# An antibody Fv against a probable molybdenum cofactor guanylyltransferase

The binder covered a surface made of the target's proline-rich N-terminus, two helical stretches, and the loop and strand following the first of them. Nonpolar side chains lay there among lysines, glutamates and exposed backbone. The target was a probable molybdenum cofactor guanylyltransferase from Opitutae, possibly a single domain of it.

Target: MPPTLPKGLLLVGGRSKRMGFDKATLEYEGKNQFQRAYELLKPFCQTTYLSVRKGQTLPETGLKAPILEDDYDEIGPLGGMLTAMSADPRSPWLVVACDLPFLTKTSLENLWQKRDADAIATAYKSSYDGLPEPLCAIYEPRALGKIKSLLVEENQRCPRKILMQTKPKLLEPLEPHALDNVNTLEEYKQAAAELSKASNS

Starting Fv: VH: QVQLVESGGGLVKPGGSLRLSCAASGFTFSDYYMTWIRQAPGQGLEWVSYINNKSTEIYYADSVKGRFTISRDNAKNSLFLQMNSLRVEDTAVYYCARLSLSPADTVWGQGTTVTVSS VL: DIQMTQSPSSLSASVGDRVTITCRASQSVDERLNWYQQKPGKAPKLLIYAADLLQSGVPSRFSGSGSGTDFTLTISSLQPEDFATYYCQQSLQYAASTFGQGTRLEIK

Backbone model:
């Protein structure tokens, strides 16, 4: 059988404690970041799902994206990941955090091209500390059981530490700062300015 | 500029053979998956064959299995289609294409014509 | 291989008409359905990808919809330059991206 593309999961359930609202609603060049991220991710996936927290309201954008409501209480992004992977345990999942405004199609395509289906996941190294970037990564079907085991037996809730414990395929980032996230208003202002300059180049 | 140029088409009798080539430039050829697509005169588009960047995954349409062989030489930035036991229904324009997982970024060559007739 | 069946095989319509073309897959392709336009003597041109995303430079009168096995291409107000043959293509199996047989759109 010819191979198929992964299922996509866009994590839109995060709130910035420092900003007091959903990071998914920040706008870059006139679009909500979750819309930008969804449109970037969709062409690389069979179906791209929005992972939301219970009771979350998303802004109206006209997107017809299917939604997966997180089945777990207060375990962060791992809850959305487990919810999605449990709904389709035989597919690889491309998991992407919404707060990555510099992410490009080049980085997504390279991630798939260099995928190691024999590993538990394929992820980029952080450009800051060389540790795995867990929320822009392909998780293989076998990752579900391993993640569940670490959650139950070791109370491990941190996706980065899960990757550090499981020997993922790690890639060098192609572009400086492609996986930089935005957590503060100052970071937002810097990111918005930087994207404006790039689009004018 | 990203460019794909097919060659090797021509006239051949049924039962004969041809080898098509596709020369790639303007991108890192060894990073990309490649495909062949054909279109018979007055007919629709037909996917023919696929090869990944390392030649470890290769697939063929049922209509050409056992007769056609796709290959690549990454050192020479070249894609090939060896066509054996040719039939009249293999008459078509043959395109090579650089695949992208996003269809918006797929690149097509200009095509080369294969005519199979007595 | 996933077979793609278009309907109708051909149709005639007038400038300004709303036109719909359908595509059915032999099994679910999720959202991985593309639409191409081909004019005589020219290479195919991508219009819609991932079921409903509009390719850059394509007029907004073109739209796509559907998921799973049933998909539709819609032209909201037909223009003279839309005379062409239209193909759907599944790209769920990116290594075996099969096409529909085509729909010829003729302007009355």
């Amino acid at each position: 059988m010819p191979p198929t593309l992964p299922k996509g999961l866009l994590l839109v359930g995060g709130r910035s404690k420092r900003m007091g609202f959903d990071k998914a609603t920040l706008e870059y060049e006139g679009k909500n970041q979750f819309q930008r991220a969804y449109e970037l991710l969709k062409p690389f996936c069979q179906t791209t799902y929005l992972s939301v927290r219970k009771g979350q309201t998303l802004p109206e954008t006209g997107l017809k994206a299917p939604i997966l409501e997180d089945d777990y209480d207060e375990i962060g992004p791992l809850g959305g990941m487990l919810t999605a992977m449990s709904a389709d345990p035989r597919s690889p999942w491309l998991v992407v955090a919404c707060d990555l405004p510099f992410l490009t199609k080049t980085s997504l395509e390279n991630l798939w091209q260099k995928r190691d289906a024999d590993a538990i996941a394929t992820a980029y190294k952080s450009s800051y500390d060389g540790l795995p970037e867990p929320l822009c990564a392909i998780y293989e079907p076998r990752a579900l059981g391993k993640i569940k085991s670490l959650l139950v037996e070791e109370n491990q809730r941190c996706p980065r530490k899960i990757l550090m414990q499981t020997k993922p395929k790690l890639l060098e980032p192609l572009e400086p700062h492609a996986l930089d996230n935005v957590n503060t208003l100052e970071e937002y202002k810097q990111a918005a300015a930087e994207l404006s300059k790039a689009s004018n180049s | 500029q990203v460019q794909l140029v097919e060659s090797g088409g021509g006239l051949v009798k049924p039962g004969g053979s041809l080898r098509l080539s596709c020369a790639a430039s303007g991108f890192t050829f060894s990073d990309y998956y490649m495909t062949w697509i054909r279109q018979a005169p007055g007919q629709g588009l037909e996917w023919v064959s696929y090869i990944n960047n390392k030649s470890t995954e290769i697939y063929y349409a049922d209509s050409v299995k056992g007769r056609f062989t796709i290959s690549r030489d990454n050192a020479k930035n070249s894609l090939f289609l060896q066509m054996n036991s040719l039939r009249v229904e293999d008459t078509a324009v043959y395109y090579c294409a650089r695949l992208s997982l996003s269809p918006a970024d797929t690149v097509w060559g200009q095509g080369t014509t294969v005519t199979v007739s007595s | 291989d996933i077979q793609m069946t278009q309907s109708p095989s051909s149709l005639s319509a007038s400038v300004g008409d709303r036109v719909t073309i359908t595509c059915r897959a032999s099994q679910s392709v999720d959202e991985r359905l593309n639409w191409y336009q081909q004019k005589p003597g020219k290479a195919p041109k991508l219009l819609i990808y991932a079921a409903d995303l509009l390719q850059s430079g394509v007029p907004s009168r073109f739209s796509g919809s559907g998921s799973g096995t049933d998909f539709t291409l819609t032209i909201s107000s037909l223009q003279p330059e839309d005379f062409a043959t239209y193909y759907c293509q599944q790209s769920l199996q990116y290594a075996a991206s099969t096409f529909g047989q085509g729909t010829r759109l003729e302007i009355k």

All structures here were modeled, and every effect on binding is a prediction rather than a measurement. Numbering is sequential along each chain, not by an antibody scheme. Binder residues are marked heavy or light, and unmarked residues belong to the target. Each candidate was built from and compared with the reference, the best design up to that point.

## Heavy Asp105→Asn and light Leu53→Glu

Heavy Asp105, in CDR-H3, formed a salt bridge with Lys105 near the like-charged Glu109. Light Leu53, in CDR-L2, lay against Lys42 and Pro43. The candidate was a far poorer predicted binder.

The asparagine only grazed Glu109, while the glutamate paired with Lys42. That new charge pair apparently could not make up for the lost packing and salt bridge together.

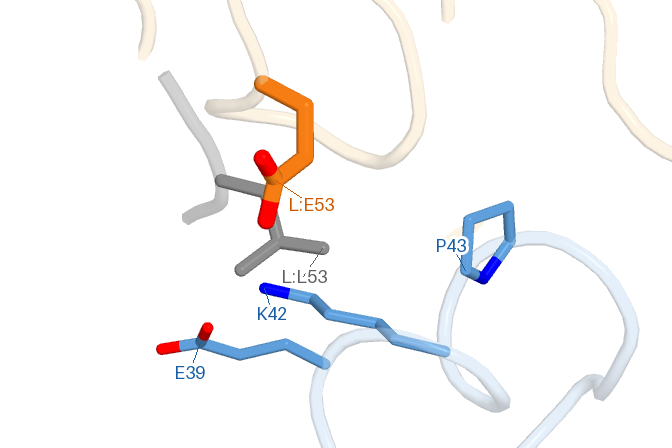
Light Leu53→Glu near Glu39, Lys42 and Pro43, with the old side chain gray, the new one orange and target residues blue. These views use one predicted model apiece and draw its polar contacts as dashes; the description keeps to bonds found in a majority of the models.

## Light Arg32→Lys and Leu92→Lys

Light Arg32, in CDR-L1, touched Leu5, Cys45 and Gln46 and hydrogen-bonded to the Pro43 backbone. Light Leu92, in CDR-L3, rested on Thr4 and Gln46. The predicted loss was large.

No reliable pose emerged. Lysine lacks arginine's broad hydrogen-bonding head and adds charge where leucine had packed, so either change could have been responsible.

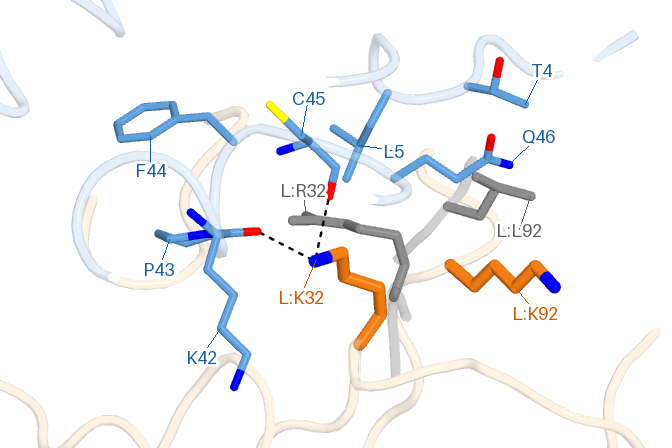
Light Arg32→Lys and Leu92→Lys beside Thr4, Leu5 and Lys42 through Gln46.

## Light Leu53→Met and Tyr94→Arg

Light Leu53 covered Lys42 and Pro43. Light Tyr94, in CDR-L3, contacted Pro3, Thr4, Leu5 and Trp112, also hydrogen-bonding to the last. The calculation disfavored this pair.

Methionine lay against Glu39 and Lys42, but arginine found no stable partner, and its neighbors lost Pro2 and Pro3. A charge probably suited this largely nonpolar patch poorly.

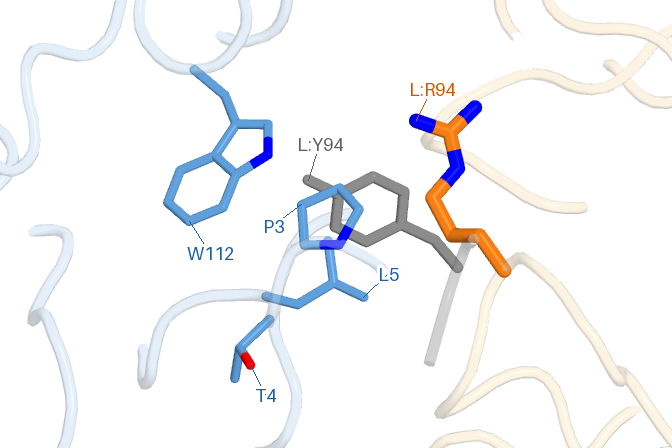
Light Tyr94→Arg with Pro3, Thr4, Leu5 and Trp112.

## Heavy Glu57→Asp, light Glu31→Gln and light Leu92→Met

Heavy Glu57, in CDR-H2, skimmed Pro3. Light Glu31 touched Thr47 and shared a backbone hydrogen bond with Gln46, while light Leu92 met Thr4 and Gln46. This was a better predicted binder and became the reference.

Aspartate bonded to the Met1 backbone, glutamine bonded to Tyr38 and Lys42, and methionine kept Gln46. Heavy Asp31 also gained a salt bridge with Lys114. These polar contacts may have helped, though no single change could be credited.

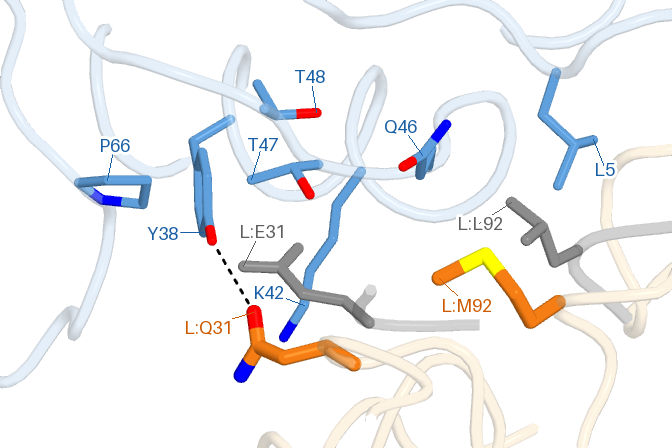
Light Glu31→Gln and Leu92→Met among Tyr38, Lys42, Gln46 and Thr47.

## Heavy Tyr50→Leu, heavy Asp57→Met and light Tyr94→Phe

Heavy Tyr50, in CDR-H2, brushed Met1 and Pro2, and heavy Asp57 bonded to the Met1 backbone. Light Tyr94 now rested on Pro3 and Leu5. A predicted loss followed.

Phenylalanine kept that packing, whereas neither new heavy residue held a contact. The cost may therefore have arisen in CDR-H2, even though heavy Tyr59 regained Met1.

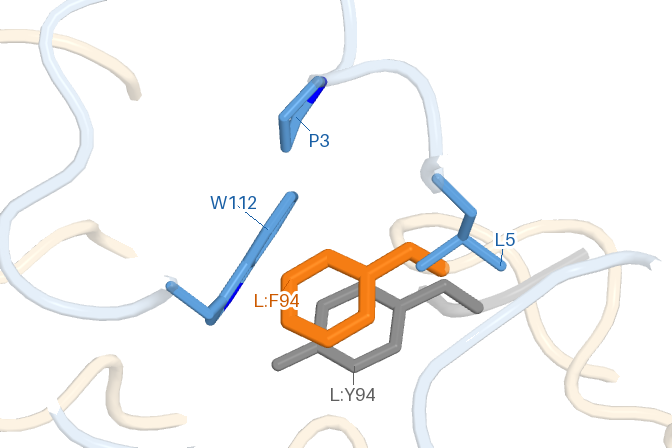
Light Tyr94→Phe beside Pro3, Leu5 and Trp112.

## Heavy Pro103→Phe and light Tyr94→Asp

Heavy Pro103, in CDR-H3, only just reached Pro43, and light Tyr94 lay on Pro3 and Leu5. The calculation strongly disfavored the candidate.

The complex could not be placed with confidence. Charge beside Leu5 was again a suspect, but replacing proline could also have reshaped CDR-H3.

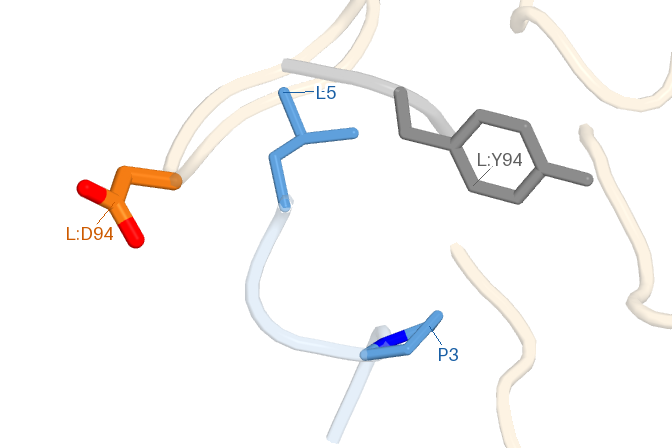
Light Tyr94→Asp, overlaid on the reference pose, near Pro3 and Leu5.

## Light Tyr49→Phe and Ser91→Thr

Light Tyr49, a framework residue, sat against Pro43, while light Ser91 in CDR-L3 grazed Leu5. The result was a poorer predicted binder.

Both replacements kept those contacts. Elsewhere, some packing shifted and heavy Asp31 lost its Lys114 salt bridge, but the local contacts did not explain the outcome.

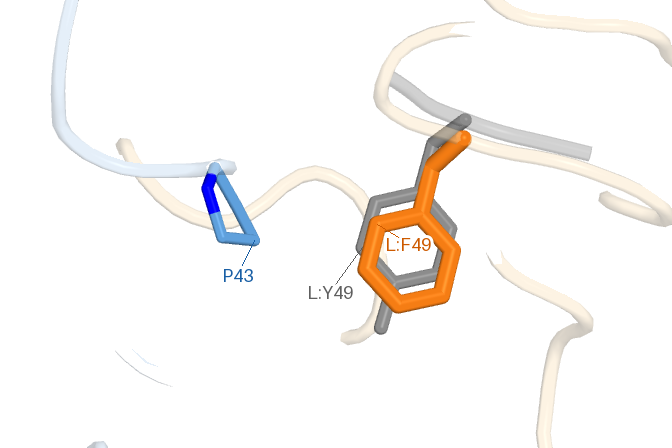
Light Tyr49→Phe next to Pro43.

## Heavy Leu101→Phe, light Arg32→Tyr and light Ala95→Val

Heavy Leu101, in CDR-H3, nestled among Leu5, Pro6, Phe44 and Trp112. Light Arg32 touched Leu5 and Gln46 and bonded to the Pro43 and Cys45 backbones. Light Ala95 brushed Pro2. Together the changes brought a large predicted loss.

No dependable pose was found. The phenylalanine may have crowded its site, and tyrosine probably could not reproduce arginine's hydrogen bonds.

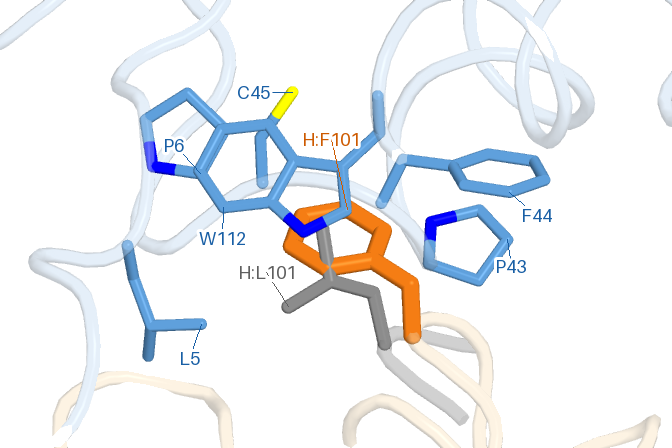
Heavy Leu101→Phe, overlaid on the reference pose, among Leu5, Pro6, Phe44 and Trp112.

## Heavy Asp57→Glu, light Asp30→Glu and light Tyr94→Leu

Heavy Asp57 bonded to the Met1 backbone, light Asp30 in CDR-L1 bonded to Thr47, and light Tyr94 covered Pro3 and Leu5. The calculation favored this candidate, making it the reference.

Light Glu30 kept the Thr47 bond and added packing on Gln46, while light Gln31 recovered the backbone bond to Gln46. Restored heavy Glu57 made only glancing contact, and light Leu94 made none consistently. A closer CDR-L1 fit was thus a plausible source of the gain.

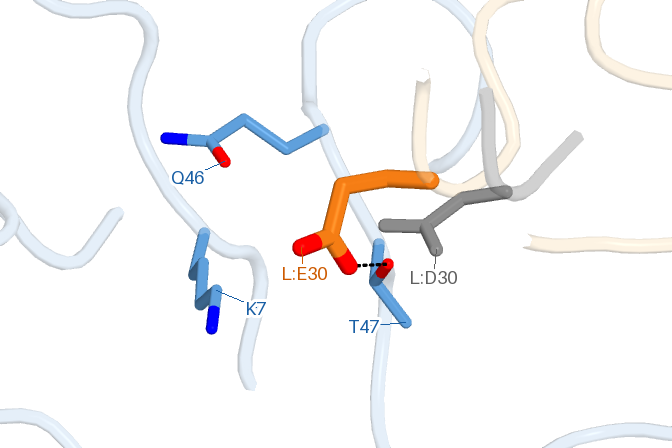
Light Asp30→Glu with Lys7, Gln46 and Thr47.

## Heavy Leu101→Tyr, light Glu30→Asp and light Tyr49→His

Heavy Leu101 contacted Leu5, Phe44 and Trp112. Light Glu30 engaged Gln46 and Thr47, and light Tyr49 touched Pro43. The combination gave a predicted loss.

Histidine retained Pro43, but tyrosine lost Phe44, and both aspartate and light Gln31 let go of Gln46. A second aromatic ring at heavy 101 suggested limited room there, although the other changes clouded that reading.

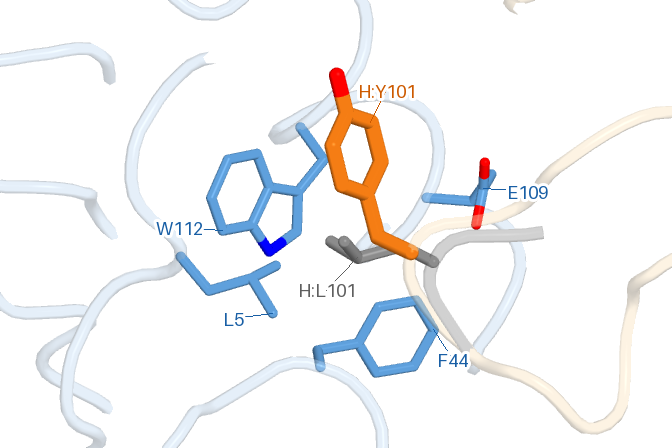
Heavy Leu101→Tyr with Leu5, Phe44, Glu109 and Trp112.

## Heavy Leu101→Pro and Thr106→Asn

Heavy Leu101 lay among Leu5, Phe44 and Trp112, whereas heavy Thr106 had no lasting target contact. A predicted gain made this candidate the reference.

Proline kept Phe44 and Trp112, and asparagine stayed clear of the target. Light Leu94 now reached Trp112, and light Ala95 reached Pro2. The compact proline may have let CDR-L3 settle closer, though an indirect effect of the asparagine remained possible.

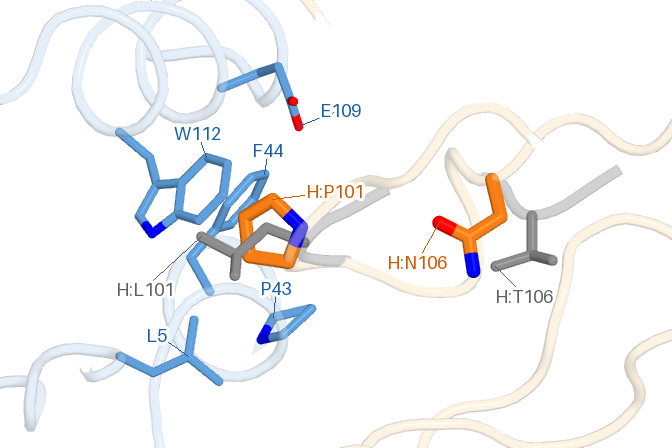
Heavy Leu101→Pro and Thr106→Asn with Leu5, Phe44 and Trp112.

## Heavy Pro101→Leu and light Gln31→Glu

Heavy Pro101 rested on Phe44 and Trp112. Light Gln31 touched Lys42 and Thr47 and bonded backbone to backbone with Gln46. Predicted binding was essentially unchanged, so the reference stayed.

Glutamate made the same contacts, as expected for a bond using the backbone. Leucine added Leu5, Pro6 and a backbone bond to Glu109, while light Leu94 lost Trp112, perhaps an even trade. Proline therefore did not appear essential.

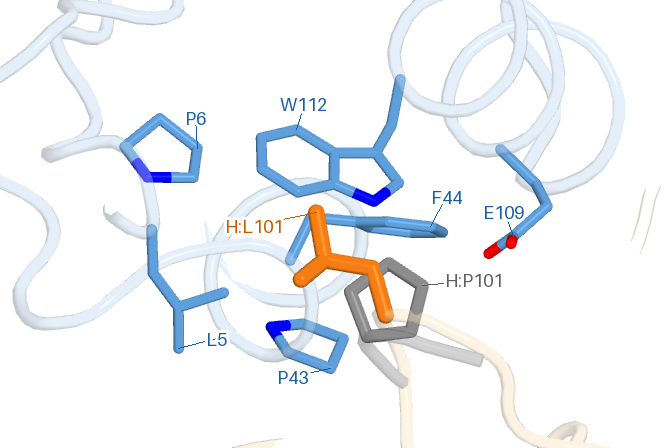
Heavy Pro101→Leu among Leu5, Pro6, Phe44, Glu109 and Trp112.

## Heavy Tyr33→Phe and light Glu30→Asp

Heavy Tyr33, in CDR-H1, leaned on Trp112, and light Glu30 engaged Gln46 and Thr47. The calculation showed no clear preference, and neither change was kept.

Phenylalanine held Trp112 and added Pro3, suggesting the hydroxyl was dispensable. Aspartate kept Thr47 but again lost Gln46, a cost that was either small or offset by the added packing.

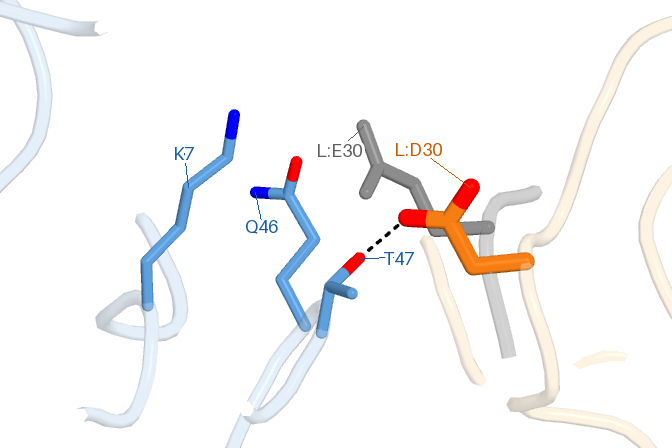
Light Glu30→Asp beside Lys7, Gln46 and Thr47.

## Heavy Tyr32→Lys, heavy Pro103→Arg and light Leu94→Arg

Heavy Tyr32, in CDR-H1, lay against Glu109, heavy Pro103 skimmed Pro43, and light Leu94 contacted Leu5 and Trp112. This was a much poorer predicted binder.

Modeling gave no trustworthy pose. Charge at light 94 and removal of heavy Pro103 had both accompanied earlier losses, and either could have mattered here.

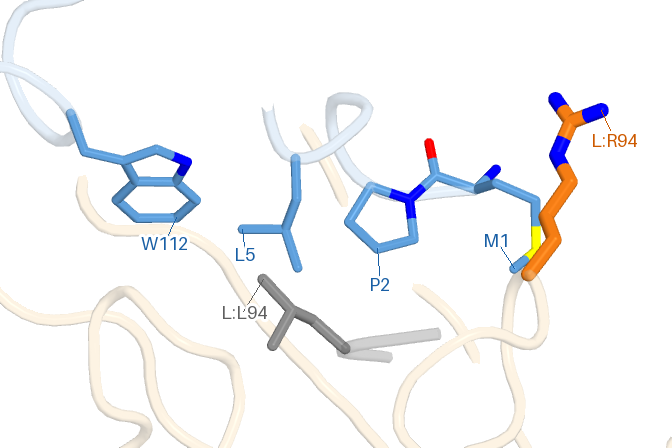
Light Leu94→Arg, overlaid on the reference pose, near Met1, Pro2, Leu5 and Trp112.

## Heavy Leu99→Asp and Ser102→Ala

In CDR-H3, heavy Leu99 grazed Glu109, and heavy Ser102 touched Pro43 and Phe44. The pair was disfavored by the calculation.

Alanine kept only Phe44, and aspartate made no stable contact. Reduced packing, or another acid near Glu109, may have been the cause.

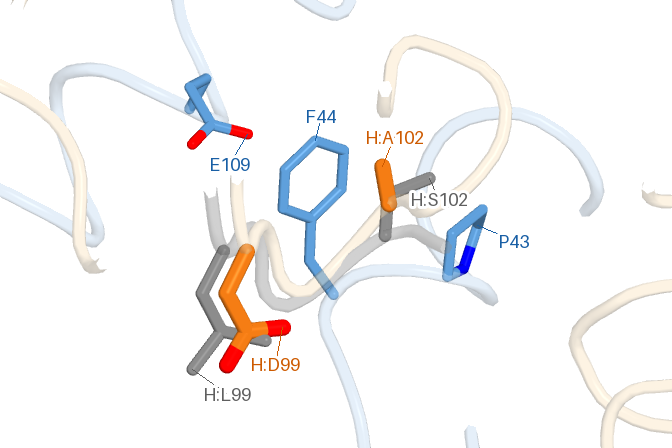
Heavy Ser102→Ala and Leu99→Asp with Pro43, Phe44 and Glu109.

## Heavy Pro101→Val and Asp105→Asn

Heavy Pro101 met Phe44 and Trp112, while heavy Asp105 paired with Lys105 close to Glu109. There was no appreciable predicted gain or loss, and the reference stood.

Valine contacted Leu5, Phe44 and Trp112. Asparagine gave up the salt bridge but also removed the like-charge pairing, possibly balancing out. This cast suspicion on light Leu53→Glu in the first candidate, although the backgrounds differed.

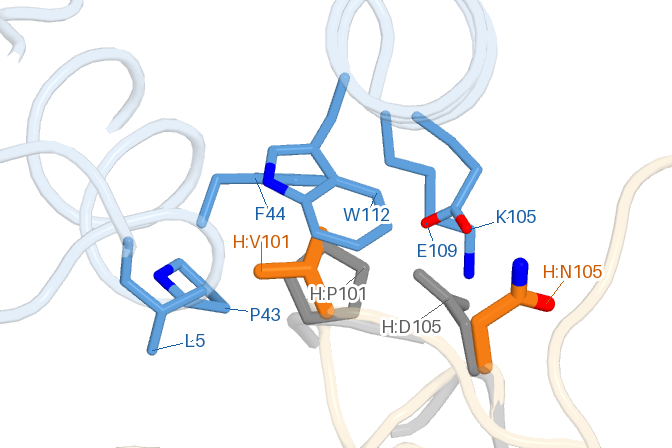
Heavy Pro101→Val and Asp105→Asn with Leu5, Phe44, Lys105, Glu109 and Trp112.

## The final design

The overall best was the candidate that introduced heavy Leu101→Pro and Thr106→Asn. It also carried light Asp30→Glu, Glu31→Gln, Leu92→Met and Tyr94→Leu. It was a far better predicted binder than the start, with a confidently modeled interface.

Final Fv: VH: QVQLVESGGGLVKPGGSLRLSCAASGFTFSDYYMTWIRQAPGQGLEWVSYINNKSTEIYYADSVKGRFTISRDNAKNSLFLQMNSLRVEDTAVYYCARLSPSPADNVWGQGTTVTVSS VL: DIQMTQSPSSLSASVGDRVTITCRASQSVEQRLNWYQQKPGKAPKLLIYAADLLQSGVPSRFSGSGSGTDFTLTISSLQPEDFATYYCQQSMQLAASTFGQGTRLEIK

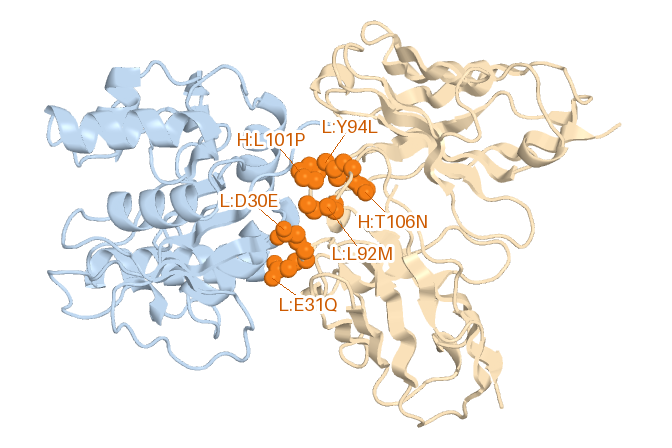
The final complex, with the target pale blue, the binder pale orange and side chains that differ from the start as orange spheres.

## What this target wants from a binder

Because changes came in groups, these preferences are inferences. Around Leu5, Phe44 and Trp112, the predictions favored nonpolar side chains: proline, leucine or valine at heavy 101, leucine at light 94, and an aromatic ring at heavy 33.

Along Lys42 to Thr47, they favored light Arg32 bonding to backbone, an acid at light 30, and glutamine or glutamate at light 31. Light Tyr49, light Leu53 and heavy Ser102 supplied packing on Pro43. Light Asp52 and heavy Asp31 paired with Lys42 and Lys114, while the salt bridge from heavy Asp105 appeared more expendable.

The calculation disfavored candidates with an aromatic ring at heavy 101, a charge at light 53 or 94, or a replacement for light Arg32, light Tyr49 or heavy Pro103.